A phenylalanine sits among the acidic side chains of one helix in the target, the IrrE N-terminal-like domain-containing protein from Paenibacillus. Variants of a 92-residue minibinder were each compared with the baseline, the best design up to that point. Nothing was measured: all structures and binding effects were computed.

Target sequence: MAKVPFISLEQMEAITEKILMQYGFPIDSSDSSSIEVPVDEIIEFHFGLDIEWDVIDHFDPSGLVMAAIFPRKRKIVMNESCRDLFEEKIGTMHFTMAHELGHWVLHVDDEFDDQLSISIEDEEIYYCRSFSKKPPEEVQADMFAGCLLMPKPIFIQTINDLKENTNKITFRHLYKIADMFKVTISALKVRLHSLNLLYIDDKGRIHNSREDSDGQLSF

Starting binder: SERERLLKEFKELVDKYVEEFKEFAKIVEDSGIKTKKAKHLLRDIYRVIRRMERALEINKKRDLDMKEFIAKFKRFRKRNKKKIKKDIKEVL

Predicted starting complex, target first:
């Protein structure tokens, strides 16, 4: 059983912000036309990794493989069987790419073989299961993806602007923000909760903070 | 200045490579093959073209080591050219 070093949220944010600064993505001055993080450019252009498409369903008996990373071949393979899904849901594609890049940045050494990655299987299977069963490496890769795609300074500014200009925040507003960042609504919710910027309770109600949610809910 | 000279040379390189990849797109279009794989390949080619054009825009806004960036850009083009030529043979 492999042991993965703990990485705090703040440490993960520092890692991803360094990457964005090295690539030249402006995280400290936001232009509304440039909020999307170009993860595919960063993979191919900054890290020199290839992005390829191939049928890789057979890498996992469950058949729920969206991508794989081959560290020694310096490539990420996106599952051709998922091509239509990725083209329809760009945020899923970006998160999948960012998740695999997370493995490259955080985990590429003795712990990976060329066939190892089950980036989406846990997400689809996990919808009916506890997140606590995810391997630590997958949790870190998810954290990396969220931090890379939604850089803290720009993200906080975007959410605070929304709060200041909107009386009642709805999911329509959140989907619009997810589209601005080209991320999934699920990734957006995780980032919002992790920064305590907004809280979506188990009934789908949106609160300005977890404290506001707790004040409305009896324990 | 040296940076201005390198940016002009980079723009000429971007223009040259963009035209090269447009010829790959034309090969796919002229084939008449309209399968999902052919449509995806065409989108991939245009994605590479857009990324090359975006690299020029990014360089106008960033203070980068231009020689190093141009070297990375040449490697990016080489990798994608090889990949697209392989995909053309498999799709067509």
């Amino acid at each position: 059983m492999a042991k993965v070093p703990f990485i705090s949220l703040e440490q993960m944010e520092a890692i991803t912000e360094k990457i964005l600064m090295q690539y030249g993505f402006p995280i400290d001055s936001s232009d509304s036309s440039s909020i999307e993080v170009p993860v595919d450019e960063i993979i191919e252009f900054h890290f020199g990794l290839d992005i390829e498409w191939d049928v890789i369903d057979h890498f996992d008996p469950s058949g729920l493989v969206m991508a794989a990373i081959f560290p020694r071949k310096r490539k990420i393979v996106m599952n051709e069987s998922c091509r239509d899904l990725f083209e329809e849901k760009i945020g899923t594609m970006h998160f999948t790419m960012a998740h695999e890049l997370g493995h490259w940045v955080l985990h590429v050494d003795d712990e990976f073989d060329d066939q190892l990655s089950i980036s989406i299987e846990d997400e689809e299977i996990y919808y009916c299961r506890s997140f606590s069963k995810k391997p630590p490496e997958e949790v870190q890769a998810d954290m990396f993806a969220g931090c890379l795609l939604m850089p803290k300074p720009i993200f906080i500014q975007t959410i605070n602007d929304l709060k200041e200009n909107t009386n009642k925040i709805t999911f329509r507003h959140l989907y619009k923000i997810a589209d601005m960042f080209k991320v999934t609504i699920s990734a957006l919710k995780v980032r919002l909760h992790s920064l305590n910027l907004l809280y979506i309770d188990d009934k789908g109600r949106i609160h300005n903070s977890r404290e506001d949610s707790d004040g409305q809910l009896s324990f | 200045s040296e940076r201005e000279r390198l940016l002009k040379e980079f723009k000429e390189l971007v223009d040259k490579y963009v035209e090269e990849f447009k010829e790959f797109a034309k090969i796919v279009e002229d084939s008449g093959i309209k399968t999902k794989k052919a449509k995806h390949l065409l989108r991939d080619i245009y994605r590479v073209i857009r990324r090359m054009e975006r690299a020029l825009e990014i360089n106008k806004k960033r203070d980068l080591d231009m020689k190093e960036f141009i070297a990375k850009f040449k490697r990016f083009r080489k990798r994608n050219k090889k990949k697209i030529k392989k995909d053309i043979k498999e799709v067509l």

## Variant 1: Arg43Lys and Arg54Asp

With Arg43Lys and Arg54Asp in binder helix 2, predicted binding came out stronger than for the start, which could not be placed reliably on the target. Lys43 formed a salt bridge with target Glu87, while Asp54 had no consistent partner. Neither mutation could be credited alone, and both entered the baseline.

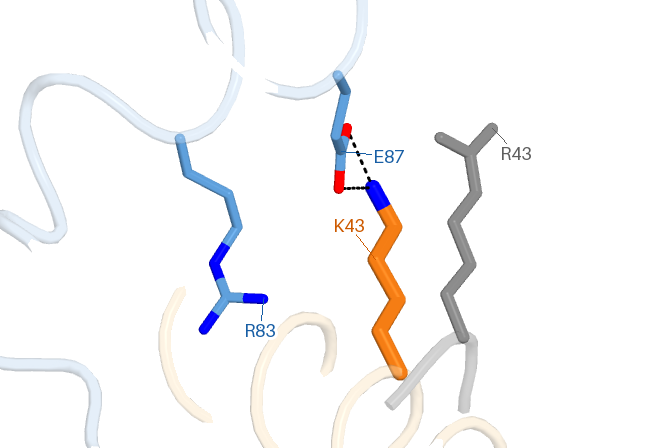
Arg43Lys, with the old side chain in gray, the new in orange, and target Arg83 and Glu87 in blue. Dashes in these pictures mark polar contacts in a single prediction; the text follows the consensus of the predictions, so the two can differ.

## Variant 2: Phe69Gln

As a result of Phe69Gln in helix 3, computed affinity decreased. Phe69 had rested against target Phe45, which glutamine only grazed, so the polar amide probably replaced the aromatic ring poorly. Other contacts shifted too, and binder Arg51 lost its salt bridge to target Glu44. Phe69 stayed.

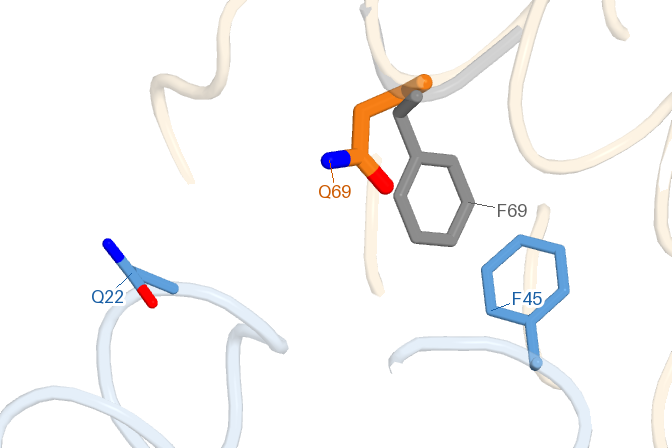
Phe69Gln near target Gln22 and Phe45, with the old binder overlaid on the new pose.

## Variant 3: Phe73Leu

Once Phe73Leu was introduced in helix 3, the modelled interaction persisted essentially unaltered. Phenylalanine had only brushed target Phe45, and leucine made no lasting contact, so there was apparently little to lose. The mutation was not carried forward.

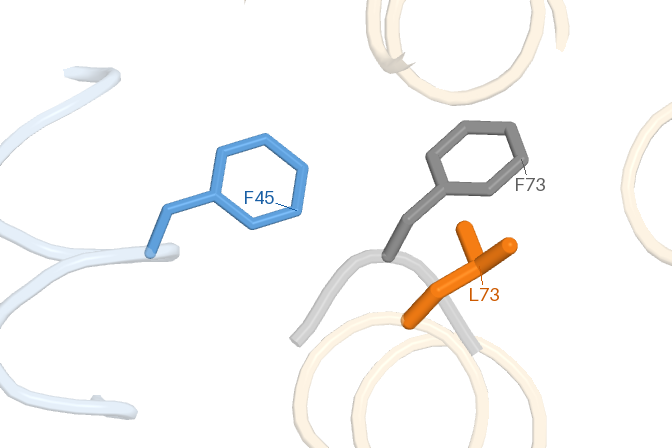
Phe73Leu beside target Phe45.

## Variant 4: Asn80Lys

In this model, Asn80Lys in helix 3 appeared to leave the binder better at binding the target. Asparagine had no stable partner, whereas lysine hydrogen-bonded to the backbone of target Ile51, in a strand. Its longer reach and positive charge plausibly suited this acidic neighbourhood. Lys80 joined the baseline.

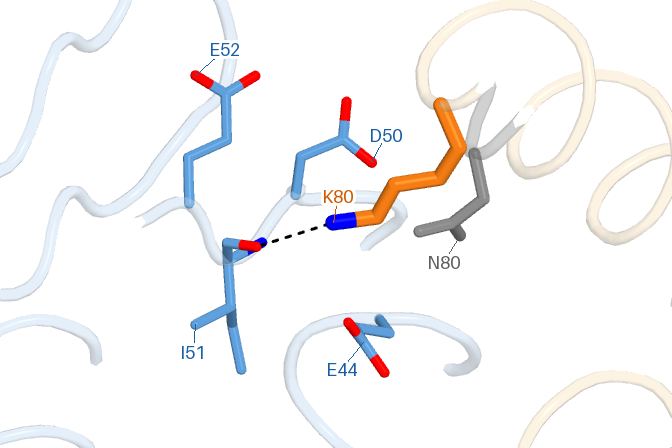
Asn80Lys with target Glu44, Asp50, Ile51 and Glu52.

## Variant 5: Lys43His

With Lys43His in helix 2, predicted binding came out weaker than for the baseline. The salt bridge to target Glu87 gave way to a glancing contact with target Arg83. Histidine, shorter and mostly uncharged, was probably unable to sustain the ion pair. Lys43 was retained.

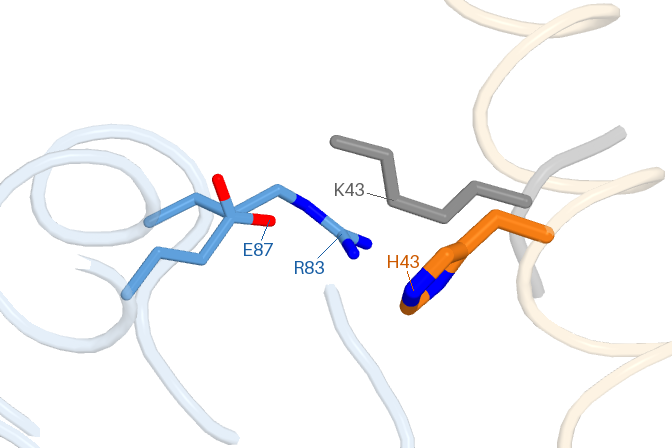
Lys43His with target Arg83 and Glu87.

## Variant 6: Arg47Leu

After Arg47Leu in helix 2, computed affinity roughly held. Arginine's salt bridge to target Glu44 disappeared, and leucine found no regular partner. The binder also sat differently on the target, which may have offset the loss, although the contacts did not show how. The baseline was unchanged.

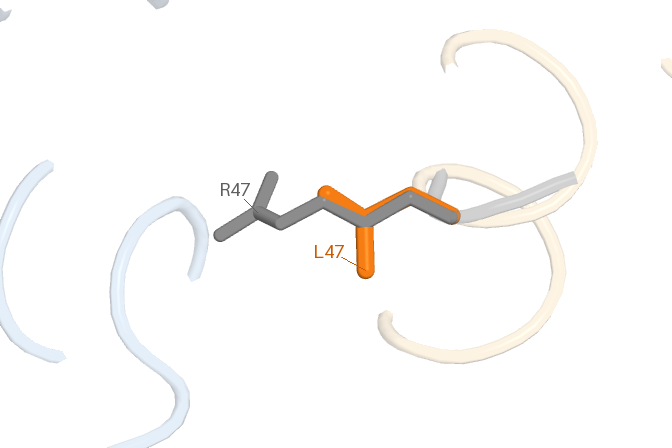
Arg47Leu, with the old binder overlaid on the new pose and no target residue near enough to draw.

## Variant 7: Arg47Asn

Once Arg47Asn was introduced, the modelled interaction weakened. The short, neutral asparagine also gave up the bridge to target Glu44 and replaced it with nothing. Since leucine had tolerated the same loss, charge alone could not explain the result; asparagine's poorer fit to a helix may have contributed. Arg47 stayed.

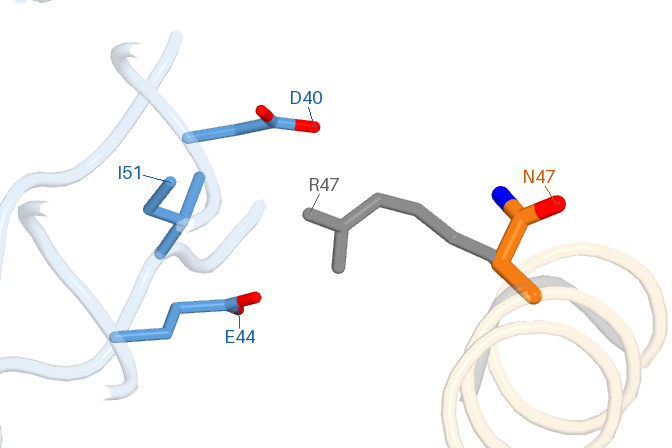
Arg47Asn with target Asp40, Glu44 and Ile51.

## Variant 8: Leu64Phe

In this model, Leu64Phe, in the loop between helices 2 and 3, appeared to make the design far worse at binding. Leucine had lain against target Tyr23, and phenylalanine touched Gly24 as well. However, binder Arg62 left target Tyr23, binder Ile58 left target Glu41, and binder Asp44 lost its salt bridge to target Arg83. The bulkier ring may have nudged the wider interface out of position, and it was dropped.

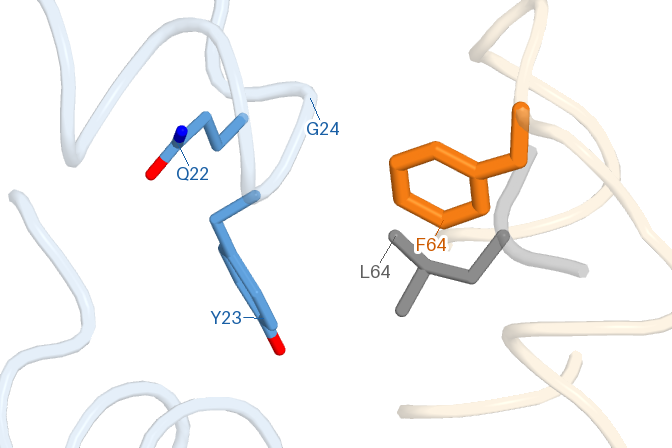
Leu64Phe with target Gln22, Tyr23 and Gly24.

## Variant 9: Arg51Ile

With Arg51Ile in helix 2, predicted binding came out stronger than for the baseline. Arginine had bridged to target Asp40 and Glu44 and leaned on Phe45; isoleucine settled against Glu41. Binder Arg50 now paired with target Asp40 and Glu41, although binder His40, Asp44 and Ile58 lost contacts and Asp54 came near the like-charged target Glu41. Compact packing, with a neighbour taking over the charge pairing, may have outweighed these costs. The mutation was kept.

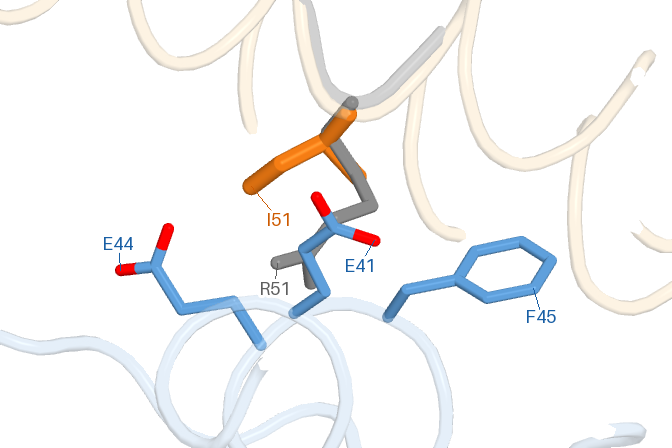
Arg51Ile near target Glu41, Glu44 and Phe45, with the old binder overlaid on the new pose.

## Variant 10: His40Asp

As a result of His40Asp in binder helix 2, computed affinity decreased. Histidine had packed against target Arg83. Aspartate formed a salt bridge with that arginine but also sat close to target Glu80, and repulsion between the acids may have cost more than the bridge returned. His40 remained.

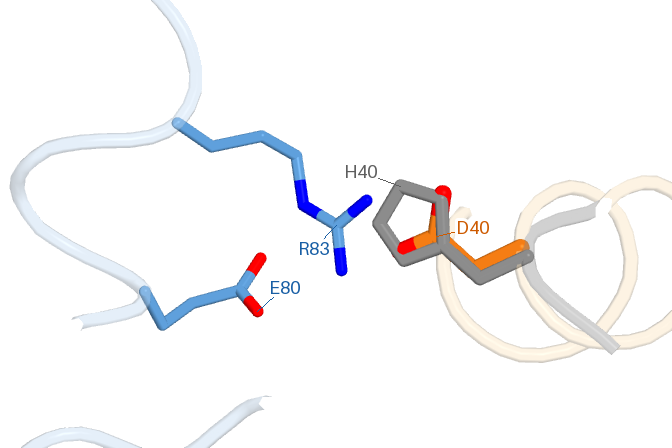
His40Asp with target Glu80 and Arg83.

## Variant 11: Asp54Tyr

Once Asp54Tyr was introduced in helix 2, the modelled interaction weakened sharply. Tyrosine kept aspartate's contact with target Glu41, removed the like-charge pairing and reached target Tyr23. Yet binder Ala55 came away from target Phe45, and binder Lys72 lost its packing against target His46. The large ring perhaps held the surfaces apart. Asp54 stayed.

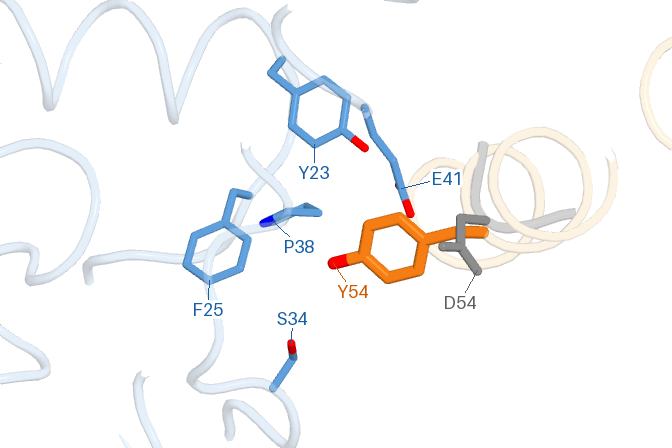
Asp54Tyr with target Tyr23, Phe25, Ser34, Pro38 and Glu41.

## Variant 12: Phe73Leu

In this model, Phe73Leu on the current baseline appeared to leave the binder better at binding the target. Unlike in variant 3, both phenylalanine and leucine sat against target Phe45, so the contacts alone did not explain the gain. Asn80Lys and Arg51Ile had been added in between and may have created a setting that suited the smaller side chain. Leu73 was adopted.

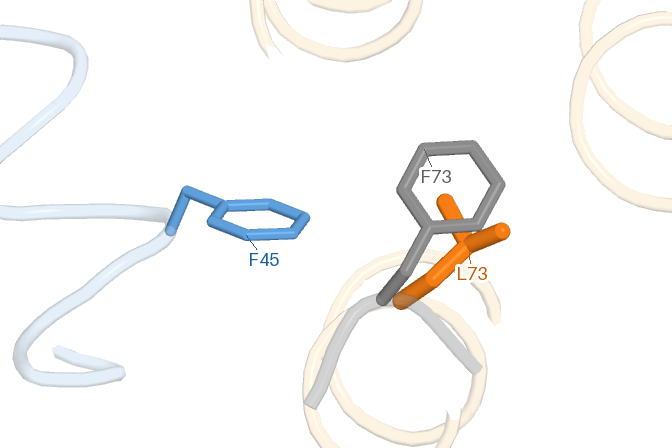
Phe73Leu next to target Phe45.

## Variant 13: Phe76Leu and Arg79Gly

With Phe76Leu and Arg79Gly in helix 3, predicted binding came out about equal to the baseline. Leu76 still touched target Glu44 but no longer Phe45. Gly79 lost arginine's hydrogen bond to the target Glu44 backbone, its packing against Gly48 and Asp50, and its salt bridge to Asp50. Binder Arg75 gained a hydrogen bond to the target Phe45 backbone, possibly compensating, though it also approached target Arg74. Neither mutation was kept.

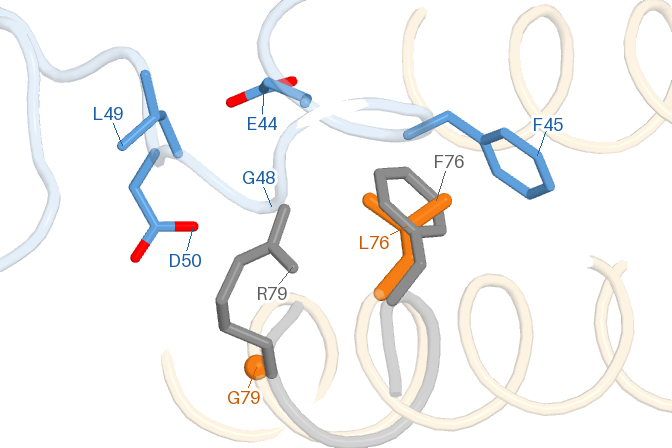
Phe76Leu and Arg79Gly with target Glu44, Phe45, Gly48, Leu49 and Asp50.

## Variant 14: Ile51His and Arg79Gln

As a result of Ile51His in helix 2 and Arg79Gln in helix 3, computed affinity decreased steeply. His51 stayed against target Glu41 and hydrogen-bonded to Asp40, but lacked the Phe45 contact that isoleucine by then made. Gln79 retained only packing against target Asp50, which lost its salt bridges to both binder positions 79 and 80. New polar contacts with target Arg83 and Glu87 apparently did not compensate. The two effects could not be separated, and the baseline stood.

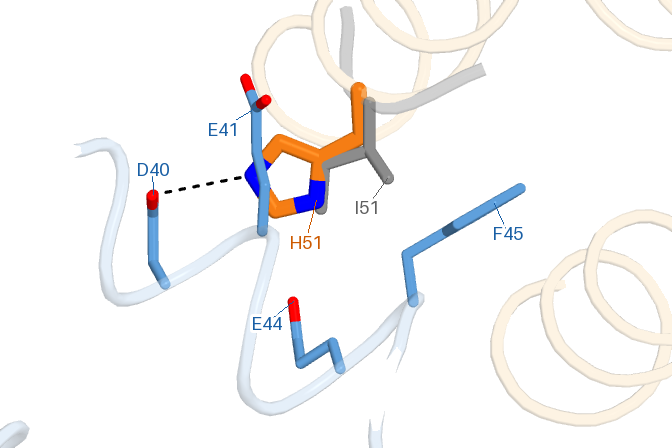
Ile51His with target Asp40, Glu41, Glu44 and Phe45.

## Variant 15: Asp54Leu

Once Asp54Leu was introduced in helix 2, the modelled interaction weakened. Leucine lay against target Pro38 and Glu41 and removed the like charge beside Glu41, so the contacts offered no clear cause. Together with the tyrosine result, this suggested a preference for a small, polar side chain. Asp54 was retained.

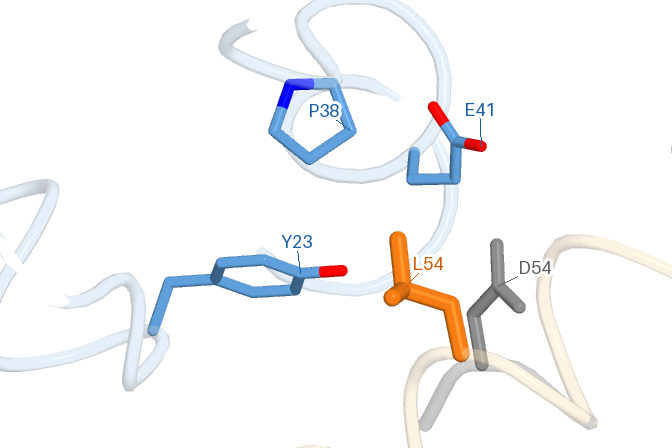
Asp54Leu with target Tyr23, Pro38 and Glu41.

## Variant 16: Ile51Leu and Ile58Arg

In this model, Ile51Leu and Ile58Arg in helix 2 appeared to make the design much worse at binding. Leu51 touched target Asp40 and Glu41 but missed Phe45. Arg58 traded target Tyr23 and Gly24 for Pro38 and a salt bridge with Glu41, while binder Arg50 lost its own bridge to that glutamate. Lost packing against the aromatic residues was a plausible cause, though neither mutation was tested alone. Both were discarded.

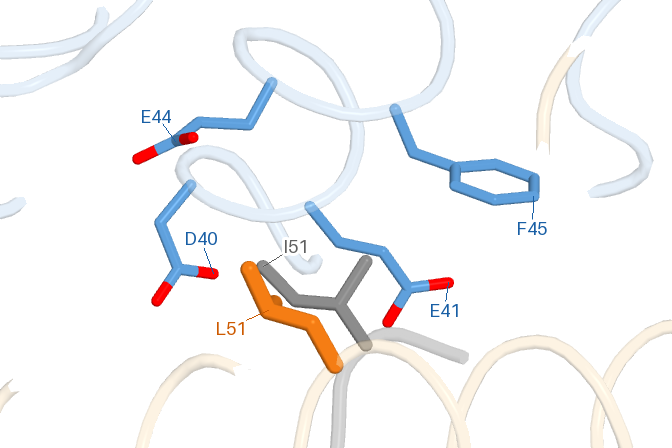
Ile51Leu with target Asp40, Glu41, Glu44 and Phe45.

## Final design

Variant 12 was the best overall, with far stronger predicted binding than the start. It carried Arg43Lys, Arg51Ile, Arg54Asp, Phe73Leu and Asn80Lys.

Final binder: SERERLLKEFKELVDKYVEEFKEFAKIVEDSGIKTKKAKHLLKDIYRVIRIMEDALEINKKRDLDMKEFIAKLKRFRKRKKKKIKKDIKEVL

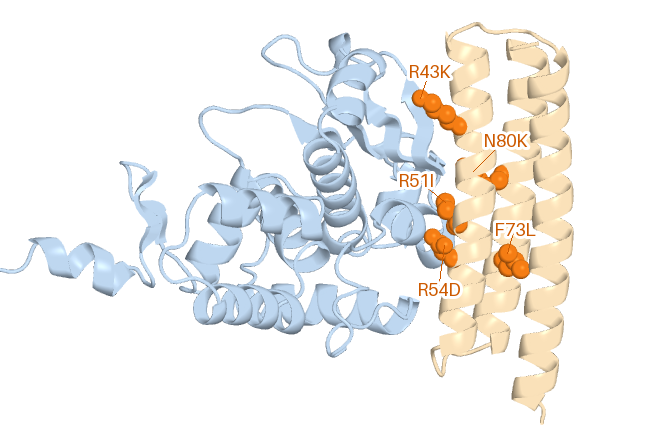
The final complex, with the target in pale blue, the binder in pale orange and side chains that differ from the start as orange spheres.

The predictions favored a hydrophobic cluster around target Phe45, supplied by binder Ile51, Ala55, Phe69, Leu73 and Phe76. Beside it, binder Ile58 and Leu64 gave aliphatic cover to the patch formed by target Tyr23 and Gly24.

Around this centre, they favored long, positive side chains facing the target's acids: binder Arg47 and Arg50 toward target Asp40, Glu41 and Glu44, and binder Arg79 and Lys80 toward target Glu44 and Asp50. Some of these bridges were dispensable when the pose or neighbouring contacts changed. Lysine was also preferred to histidine at binder position 43, although its bridge was absent from the final interface.

On the binder, the predictions argued against glutamine at 69, asparagine at 47, an acid at 40, larger hydrophobic side chains at 54 or 64, and combinations that gave up packing against target Phe45 at position 51 for new polar contacts.